# Redesigning a minibinder for a Bacteroidales esterase

The target is an esterase from Bacteroidales, possibly a single domain of it.

Target sequence: MKVLFIHGLASSGVYKMASSLRILLKGSEVIAPDVPINPHEALDLLEGICRDDLPDLIVGLSLGGFWAQKLRGHRKILVNPDFHISRLLRTMTGEREYLSPRRDGALTFTVTDAMCDEYARLEAAQFDGLSPEEIALTTGMFADRDELVNCKDEFDRFYPRRAHTYPGTHLPNYPEIKKYILPVIESGL

Starting binder, 64 residues: MSARIKKIVKRLIKRLGSEEAYEAFVRRRIGGPASELTDRQVLFLAAYYFSENDPDDPNNPAAD

Predicted structure:
């Protein structure tokens, strides 16, 4: 199986959930790119990976869940997806440090008002044109103590009966991935 | 700032080693003074910091 993992804001492809998936999905390939903050560059990169590598599964964490949803035609698991990242980004315009190491050695990224406007535009359209087939490809995993992101009610409006709730916080640790996320991956849902 | 968020800030200061280290950490990642952080900004920084830097075993629930 080939898995595309999409990290959250200010993170990278070395974020520990990628390593957890590699351990738990022995015999599978996990592709975990460093996603640019610029939304057009991010989408170009991710669509390119989907076209060239043809992942069997996309796992998106937080902001990565927003991206995973946009990658139509693939089975996807959205883990605590953040459907409104522009709200946080608007509060941190300027040059900012990454929270995880980047493969190219970059230490900072830049958030602009224009970038926030573009994220807001993409967010406003993100649920447009969902077919029954896309809904059936999508699963949402929502931690019951997620204090940072609370998008389950919104997810449920567009993806009826596709959500799972599990005990945890915004970023799942290795035991939570193994106990709650891995069974969903393995069930083919 | 709620009592829950103030507790999280105290944990961040302790783990970063000082109020000065916390102020620098905030400035580099958010851009404003730490005294002006919103609850959302504190939760964002804390979620990633403790995810990457928690010396407590991942097998212990981070229930605080």
């Amino acid at each position: 199986m080939k898995v595309l993992f999409i990290h959250g804001l200010a993170s990278s492809g070395v974020y520990k959930m990628a390593s957890s998936l590699r351990i738990l999905l022995k015999g599978s390939e996990v592709i975990a790119p460093d996603v640019p903050i610029n939304p057009h560059e991010a989408l170009d990169l991710l669509e390119g990976i989907c076209r060239d590598d043809l992942p069997d599964l996309i796992v998106g964490l937080s902001l990565g869940g927003f991206w995973a949803q946009k990658l139509r035609g693939h089975r996807k698991i959205l883990v605590n997806p953040d459907f409104h990242i522009s709200r946080l980004l608007r509060t941190m315009t300027g040059e900012r440090e990454y929270l995880s190491p980047r493969r190219d050695g970059a230490l900072t990224f830049t958030v602009t008002d224009a970038m926030c406007d573009e994220y807001a535009r993409l967010e406003a359209a993100q649920f447009d044109g969902l077919s029954p087939e896309e809904i059936a490809l999508t699963t949402g995993m929502f931690a019951d103590r997620d204090e940072l992101v609370n998008c389950k009610d919104e997810f449920d409006r567009f993806y009826p009966r596709r959500a799972h709730t599990y005990p945890g916080t915004h970023l799942p640790n290795y035991p939570e991935i193994k106990k709650y996320i891995l069974p969903v991956i393995e069930s083919g849902l | 700032m709620s009592a829950r968020i103030k507790k999280i800030v105290k944990r961040l200061i302790k783990r970063l080693g000082s109020e000065e280290a916390y102020e620098a950490f905030v400035r580099r990642r958010i851009g404003g003074p730490a005294s002006e952080l919103t609850d959302r900004q504190v939760l964002f920084l804390a979620a990633y910091y403790f995810s990457e830097n928690d010396p407590d075993d991942p097998n212990n629930p981070a229930a605080d």

The target's site combines nonpolar residues (Leu9, Leu88, Leu99, Leu148, Leu171), a strand containing Arg96 and Glu97, and polar groups such as Tyr15, Lys16 and Glu147. All structures and binding outcomes here are computed, and none is measured experimentally.

Each step changes binder residues in the reference, the best design so far. Changes carry forward only when the variant becomes the new reference.

## Step 1: Ile30→Ser + Ala47→Trp

Problem: Is predicted binding enhanced by Ile30→Ser + Ala47→Trp?

Solution: No, it is greatly diminished, and no reliable pose emerges. In the reference, Ile30 in helix 2 makes a backbone hydrogen bond to target Arg96, and Ala47 in helix 3 rests against target Leu171. Tryptophan may be too bulky there, though serine could also be responsible.

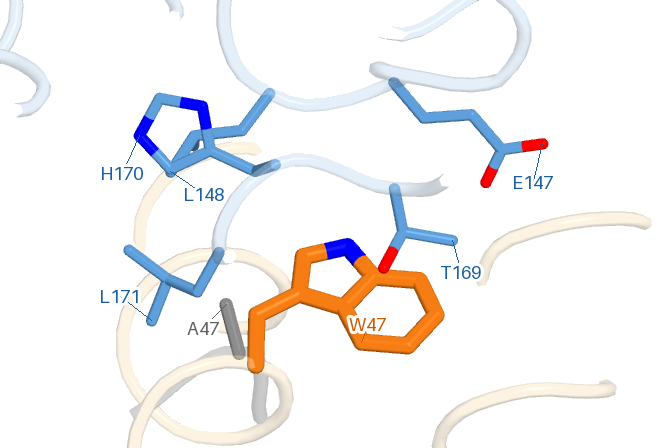
Ala47→Trp near target Leu148 and Leu171, with the old side chain gray, the new one orange and target residues blue. The close-ups each come from a single predicted structure, whose polar contacts are dashed; the text counts only contacts that most of the models share.

## Step 2: Arg40→Gly + Leu43→Arg + Asn59→Thr

Problem: Explain whether Arg40→Gly + Leu43→Arg + Asn59→Thr gains or loses predicted affinity.

Solution: It loses a great deal. In helix 3, Gly40 only grazes target Leu148, and Arg43 abandons that leucine while forming a salt bridge with target Glu147. Loop residue Thr59 newly meets target Ser19, Ser20 and Tyr174. These gains apparently cannot replace nonpolar packing, and glycine may also weaken the helix.

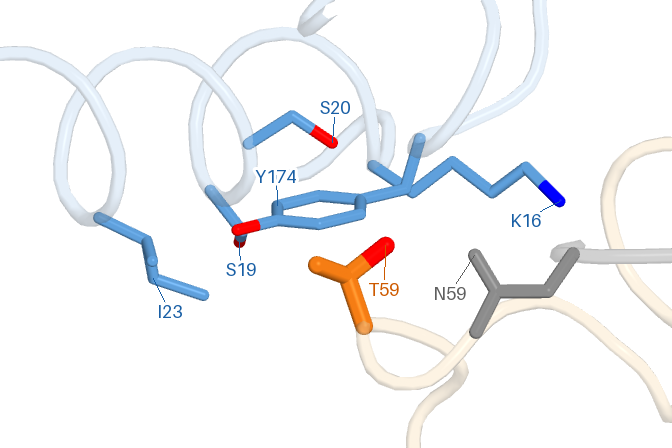
Asn59→Thr near target Ser19, Ser20 and Tyr174, with the old binder overlaid on the new pose.

## Step 3: Tyr22→Phe + Arg29→His

Problem: If we make Tyr22→Phe + Arg29→His, do we lose predicted affinity?

Solution: No, we gain it, and this becomes the reference. Both positions lie in helix 2, and position 22 has no lasting target contact either way. His29 trades arginine's salt bridge with target Glu97 for a hydrogen bond to its backbone and packing against target Leu99, which binder Phe25 now also reaches. This closer fit is a plausible, unisolated cause.

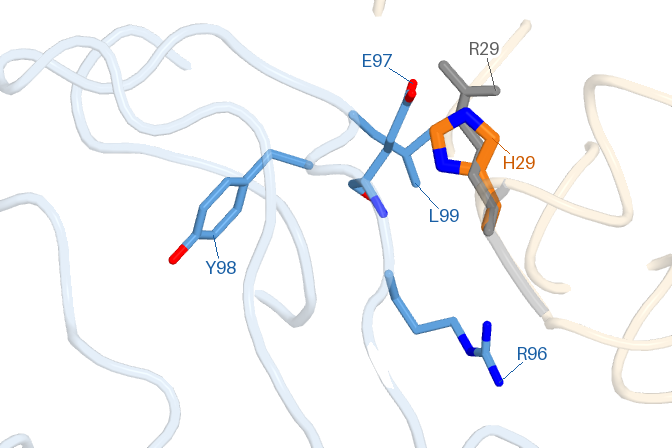
Arg29→His beside target Glu97 and Leu99.

## Step 4: Arg27→Gln + Arg40→Glu + Gln41→Trp

Problem: How does Arg27→Gln + Arg40→Glu + Gln41→Trp compare with the reference in predicted affinity?

Solution: It falls far short. Trp41 lies against target Met92 and Arg96 but forfeits glutamine's hydrogen bonds to target Thr91. Arg40 now pairs with target Asp82 in the reference, a salt bridge that acidic Glu40 cannot make. Gln27 loses a faint touch on target Arg96, and binder Arg28 loses its backbone bond to target Glu97. Several losses probably add up.

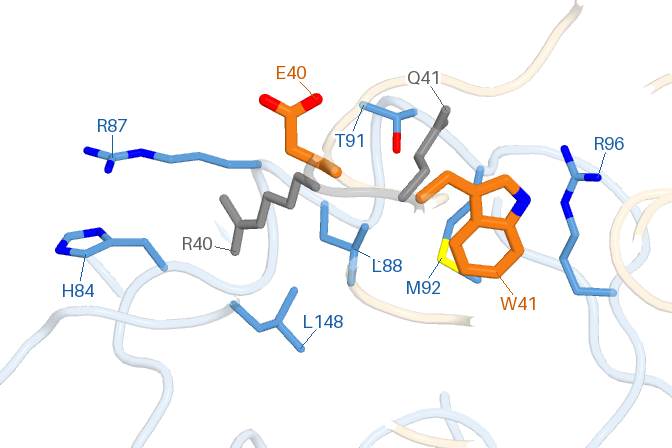
Gln41→Trp + Arg40→Glu near target Leu88, Thr91, Met92 and Arg96.

## Step 5: Arg27→Met + Arg28→Glu + Leu43→Asn

Problem: Does Arg27→Met + Arg28→Glu + Leu43→Asn hurt predicted binding?

Solution: Yes, it suffers badly, and the model cannot place the binder reliably. Arg27 contributes little contact, but Arg28 in helix 2 pairs with target Glu97, which a glutamate would likely repel. Polar asparagine also seems a poor substitute for leucine against target Leu148.

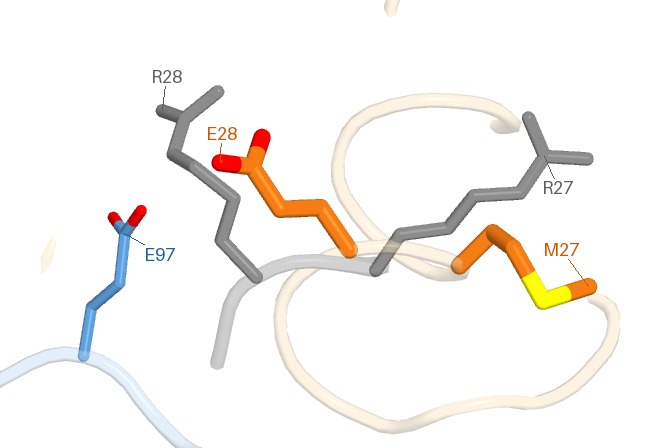
Arg28→Glu + Arg27→Met near target Glu97.

## Step 6: Tyr48→His + Glu52→Ala + Ala63→Arg

Problem: Is predicted binding enhanced by Tyr48→His + Glu52→Ala + Ala63→Arg?

Solution: Yes, it is enhanced, giving a new reference. In helix 3, the smaller His48 ring keeps tyrosine's packing on target Leu99 and Leu171, while Ala52 gives up contacts with target Tyr15 and Ser100. Arg63, in the tail, has no steady partner. Binder Ser51 and Asp54 gain hydrogen bonds to target Lys16 and Asn173, respectively, so smaller side chains may let this end settle better.

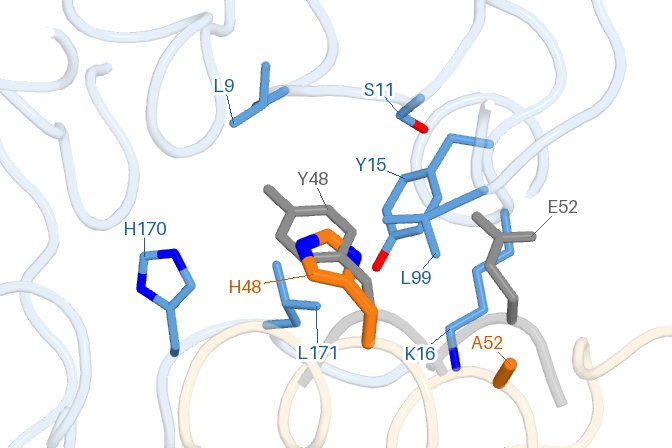
Tyr48→His + Glu52→Ala near target Tyr15, Leu99 and Leu171.

## Step 7: Arg4→Ile + Ile30→Leu + Asp54→Asn

Problem: Explain whether Arg4→Ile + Ile30→Leu + Asp54→Asn gains or loses predicted affinity.

Solution: It loses heavily, leaving no trustworthy pose. Isoleucine cannot reproduce the salt bridge from Arg4 in helix 1 to target Glu147. The other changes are milder, but affect residues that hydrogen-bond to the target: Ile30 to Arg96 and loop residue Asp54 to Asn173. Their separate effects are unknown.

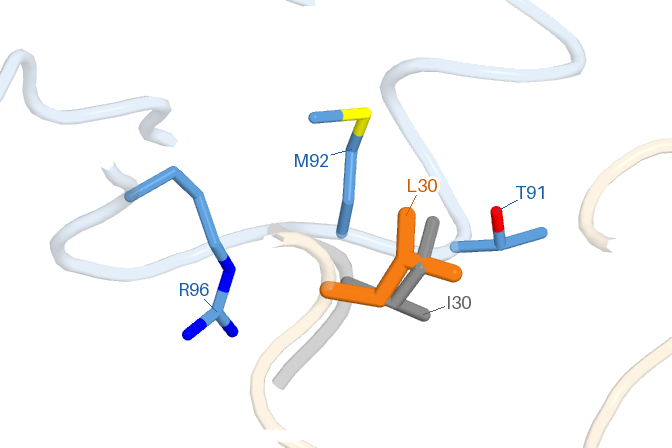
Ile30→Leu near target Thr91, Met92 and Arg96.

## Step 8: Leu43→Gln + Ser51→Leu

Problem: If we make Leu43→Gln + Ser51→Leu, do we lose predicted affinity?

Solution: Yes, it falls sharply. Gln43 hydrogen-bonds to the backbone of target Glu147 but leaves target Leu148, as does binder Phe44. In helix 3, Leu51 exchanges serine's side-chain bonds to target Tyr15 and Lys16 for extra packing, and the binder's tail releases target Asn173. Lost nonpolar cover at position 43 and crowding at 51 are both plausible causes.

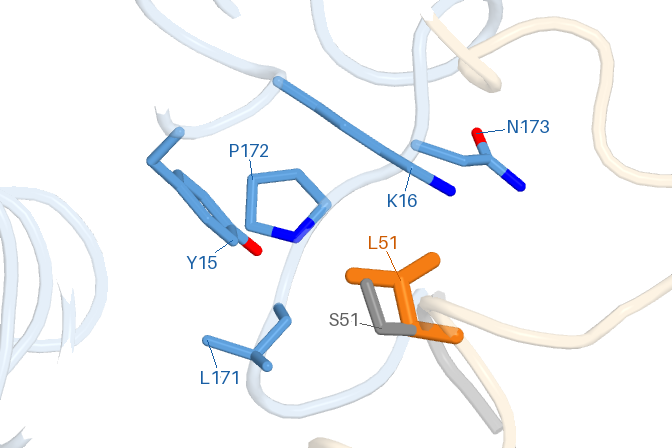
Ser51→Leu among target Tyr15, Lys16, Leu171 and Asn173.

## Step 9: Leu43→Val + Phe44→Ile + Asp57→Leu

Problem: How does Leu43→Val + Phe44→Ile + Asp57→Leu compare with the reference in predicted affinity?

Solution: It falls far short, with no dependable pose. Phe44 in helix 3 normally nestles among target Leu9, Leu88, Leu99 and Leu148. Valine and isoleucine remain nonpolar, but are smaller than the residues they replace and less suited to helices, so they may fit poorly. Leu57 also removes the tail's charge partner for target Lys16.

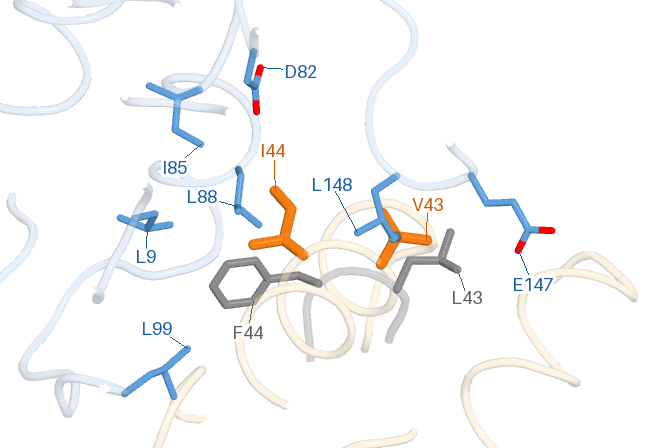
Phe44→Ile + Leu43→Val near target Leu9, Leu88, Leu99 and Leu148.

## Step 10: Arg40→Ile + His48→Gln + Ser51→Asp

Problem: Does Arg40→Ile + His48→Gln + Ser51→Asp hurt predicted binding?

Solution: No, it is essentially neutral, and the reference stands. Ile40 keeps target Leu88 but drops the salt bridge to target Asp82, and Gln48 keeps target Leu99 but leaves Leu171. Asp51 retains the hydrogen bond to target Tyr15 and adds a salt bridge to Lys16. Gains and losses may cancel.

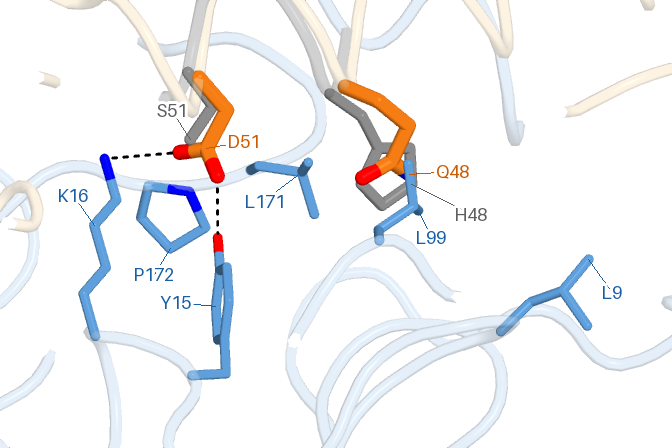
Ser51→Asp + His48→Gln near target Tyr15, Lys16, Leu99 and Leu171.

## Step 11: Arg4→Glu + Arg28→Met + Arg40→Met

Problem: Is predicted binding enhanced by Arg4→Glu + Arg28→Met + Arg40→Met?

Solution: No, it is diminished. The salt bridges to target Glu147, Glu97 and Asp82 all disappear. Glu4 disengages, Met28 keeps its backbone bond and packing with target Glu97, and Met40 lies against target Arg87 and Leu88. Since step 10 tolerates losing the bridge at position 40, positions 4 and 28 are likelier culprits.

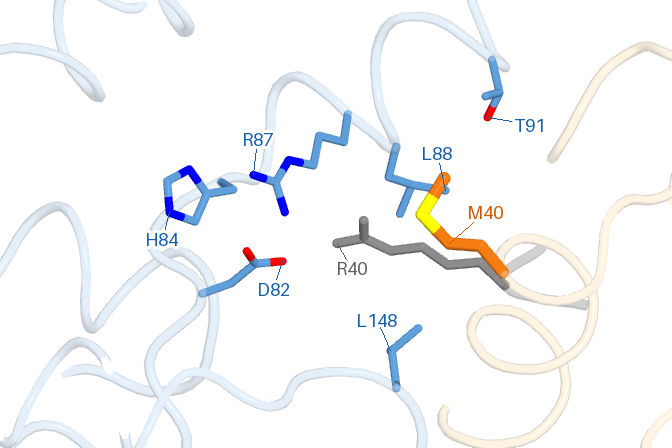
Arg40→Met near target Asp82, Arg87 and Leu88.

## Step 12: His48→Arg + Asn59→Asp

Problem: Explain whether His48→Arg + Asn59→Asp gains or loses predicted affinity.

Solution: It loses affinity. Arg48 gains hydrogen bonds to target Ser11, Ser100 and the Leu99 backbone, while leaving target Leu171. Asp59 loses asparagine's hydrogen bond to target Ser20 and packing on Tyr174. A looser tail, or the cost of burying arginine's charge, may outweigh the new bonds.

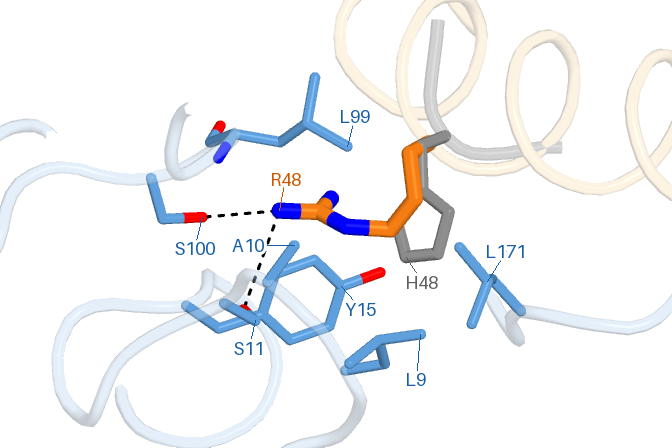
His48→Arg near target Ser11, Tyr15, Leu99 and Ser100.

## Step 13: Arg40→Gln + Pro58→Lys + Ala62→Leu

Problem: If we make Arg40→Gln + Pro58→Lys + Ala62→Leu, do we lose predicted affinity?

Solution: No, we gain it, and these changes enter the reference. Gln40 keeps target Leu88 without bridging to Asp82. In the tail, Lys58 gives up proline's packing on target Tyr174, and Leu62 only brushes the target. However, binder Arg63 now engages target Arg145, Thr169, Leu171 and Glu176. Removing the rigid proline may let the tail reposition, although no variant tests this alone.

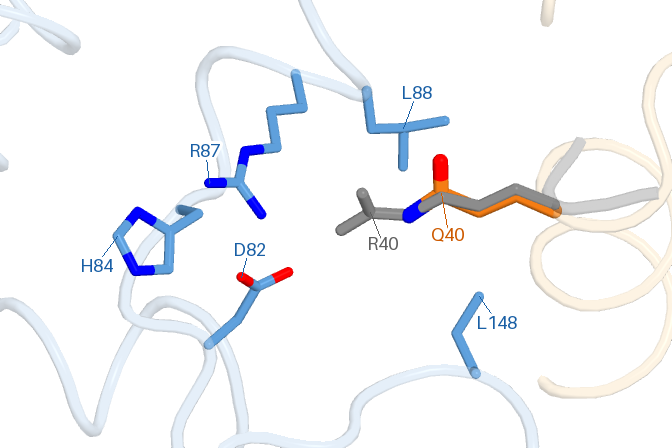
Arg40→Gln near target Asp82 and Leu88.

## Step 14: Gly31→Lys + Arg63→Gln + Asp64→His

Problem: How does Gly31→Lys + Arg63→Gln + Asp64→His compare with the reference in predicted affinity?

Solution: It falls far short, and the pose moves. Gln63 loses arginine's whole network, including the salt bridge to target Glu176, and His64 loses a backbone bond to target Arg145. Lys31, in the loop after helix 2, bonds to target Thr91 and Thr93, but binder Gln41 loses its bond to the Thr91 backbone. Both the released tail and the enlarged loop residue may contribute.

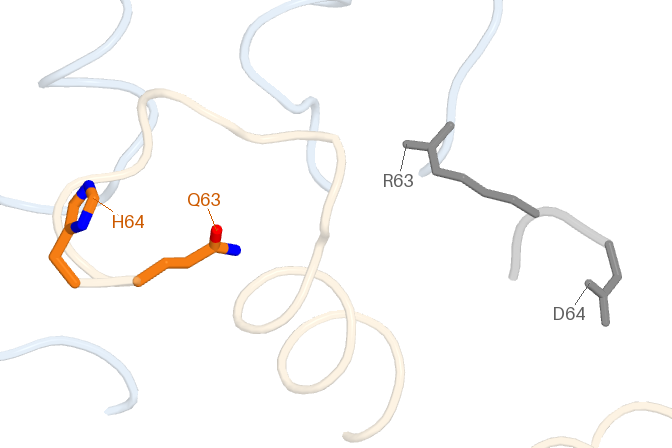
Arg63→Gln + Asp64→His, with the old binder overlaid on the new pose and no target residue near enough to draw.

## Step 15: Arg28→Ala + Gly31→Arg + Leu62→Tyr

Problem: Does Arg28→Ala + Gly31→Arg + Leu62→Tyr hurt predicted binding?

Solution: Yes, it suffers. Ala28 keeps its backbone bond to target Glu97 but has no charge to pair with it. Arg31 bonds to target Arg90, Thr91 and Thr93, while Tyr62 finds target Tyr15, Ser100 and Pro101. The pose shifts and binder Phe44 leaves target Leu99, suggesting that new peripheral contacts come at the center's expense.

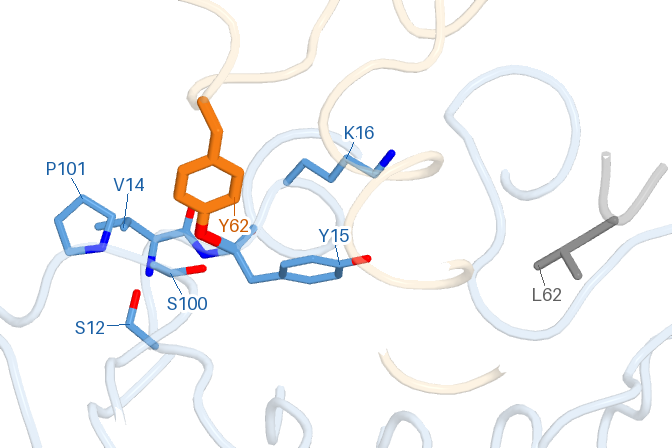
Leu62→Tyr near target Tyr15, Ser100 and Pro101, with the old binder overlaid on the new pose.

## Step 16: Arg27→His + Ser51→Ala

Problem: Is predicted binding enhanced by Arg27→His + Ser51→Ala?

Solution: No, it is essentially unaltered, so the reference stays. His27 in helix 2 skims target Arg96, just as arginine does. Ala51 loses the hydrogen bond to target Tyr15 but keeps its backbone bond to target Lys16, so serine's hydroxyl appears dispensable.

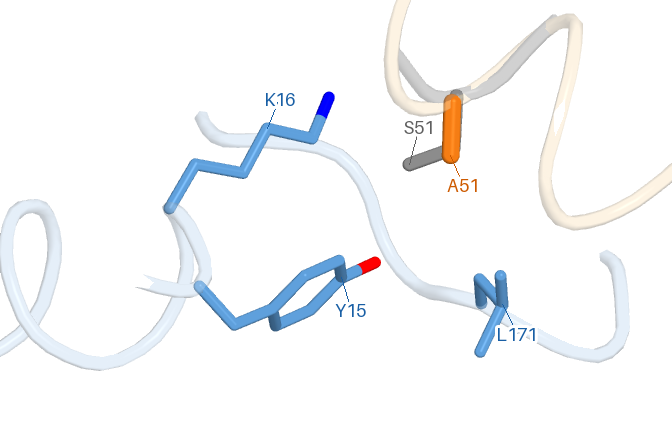
Ser51→Ala near target Tyr15, Lys16 and Leu171.

## Step 17: Ser18→Asp + Phe44→Tyr + Ser51→Asp

Problem: Explain whether Ser18→Asp + Phe44→Tyr + Ser51→Asp gains or loses predicted affinity.

Solution: Neither; it is about conserved, and the reference remains. Loop position 18 stays clear of the target. Tyr44 holds target Leu9 and Leu88 but loses Leu99 and Leu148, while Asp51 again forms a salt bridge with target Lys16. Either tyrosine's ring suffices or the new bridge offsets the reduced packing.

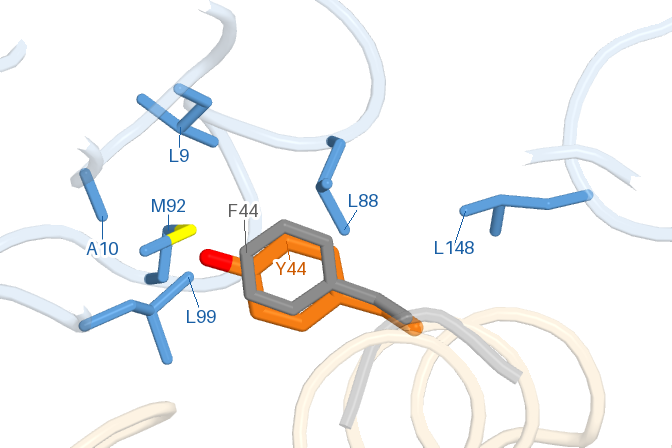
Phe44→Tyr among target Leu9, Leu88, Leu99 and Leu148.

## Step 18: Arg4→Asn + His29→Phe

Problem: If we make Arg4→Asn + His29→Phe, do we lose predicted affinity?

Solution: Yes, it falls, and the binder shifts. Asn4 avoids arginine's like-charge approach to target Arg145, but reduces the salt bridge with target Glu147 to a hydrogen bond. Phe29 preserves packing on target Glu97 and Leu99, yet cannot bond to the Glu97 backbone. Either weakened polar link could explain the decline.

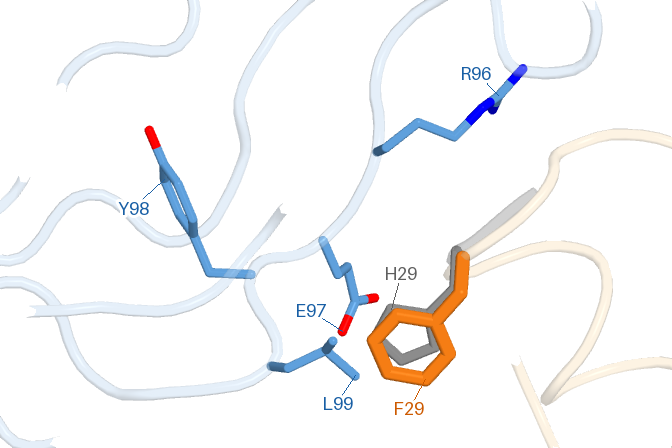
His29→Phe beside target Glu97 and Leu99.

## The resulting design

The best design comes from step 13 and carries Tyr22→Phe + Arg29→His + Arg40→Gln + Tyr48→His + Glu52→Ala + Pro58→Lys + Ala62→Leu + Ala63→Arg. Its modelled interface is confident, and it is predicted to bind far better than the starting binder.

Final sequence: MSARIKKIVKRLIKRLGSEEAFEAFVRRHIGGPASELTDQQVLFLAAHYFSANDPDDKNNPLRD

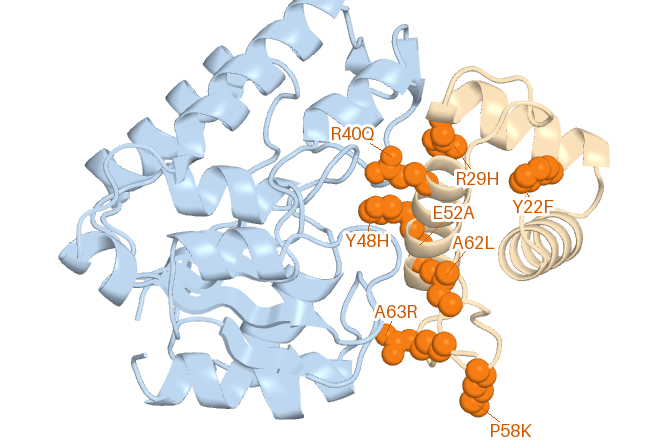
The final complex, with the target pale blue, the binder pale orange and side chains that differ from the start as orange spheres.

## What this target wants from a binder

Because the changes come in groups, individual preferences are inferences. The predictions favor a helix 3 that covers the target's leucines: leucine at binder position 43, an aromatic ring at 44, small alanine at 47 and histidine at 48. Position 51 tolerates serine, alanine or aspartate, and position 40 does well with glutamine against target Leu88.

Around this center, they favor binder Arg4 for target Glu147, Arg28 and His29 for target Glu97, Ile30 beside target Arg96, and Gln41 for target Thr91. In the tail, they favor Asp57 bonded to target Asn173 and Arg63 reaching target Glu176.

The predictions disfavor variants that replace Leu43, remove the positive charge at 4, 28 or 63, or put bulky residues at 31, 41, 47 or 51. New contacts at the edge seldom appear to repay the loss of central packing or established polar links.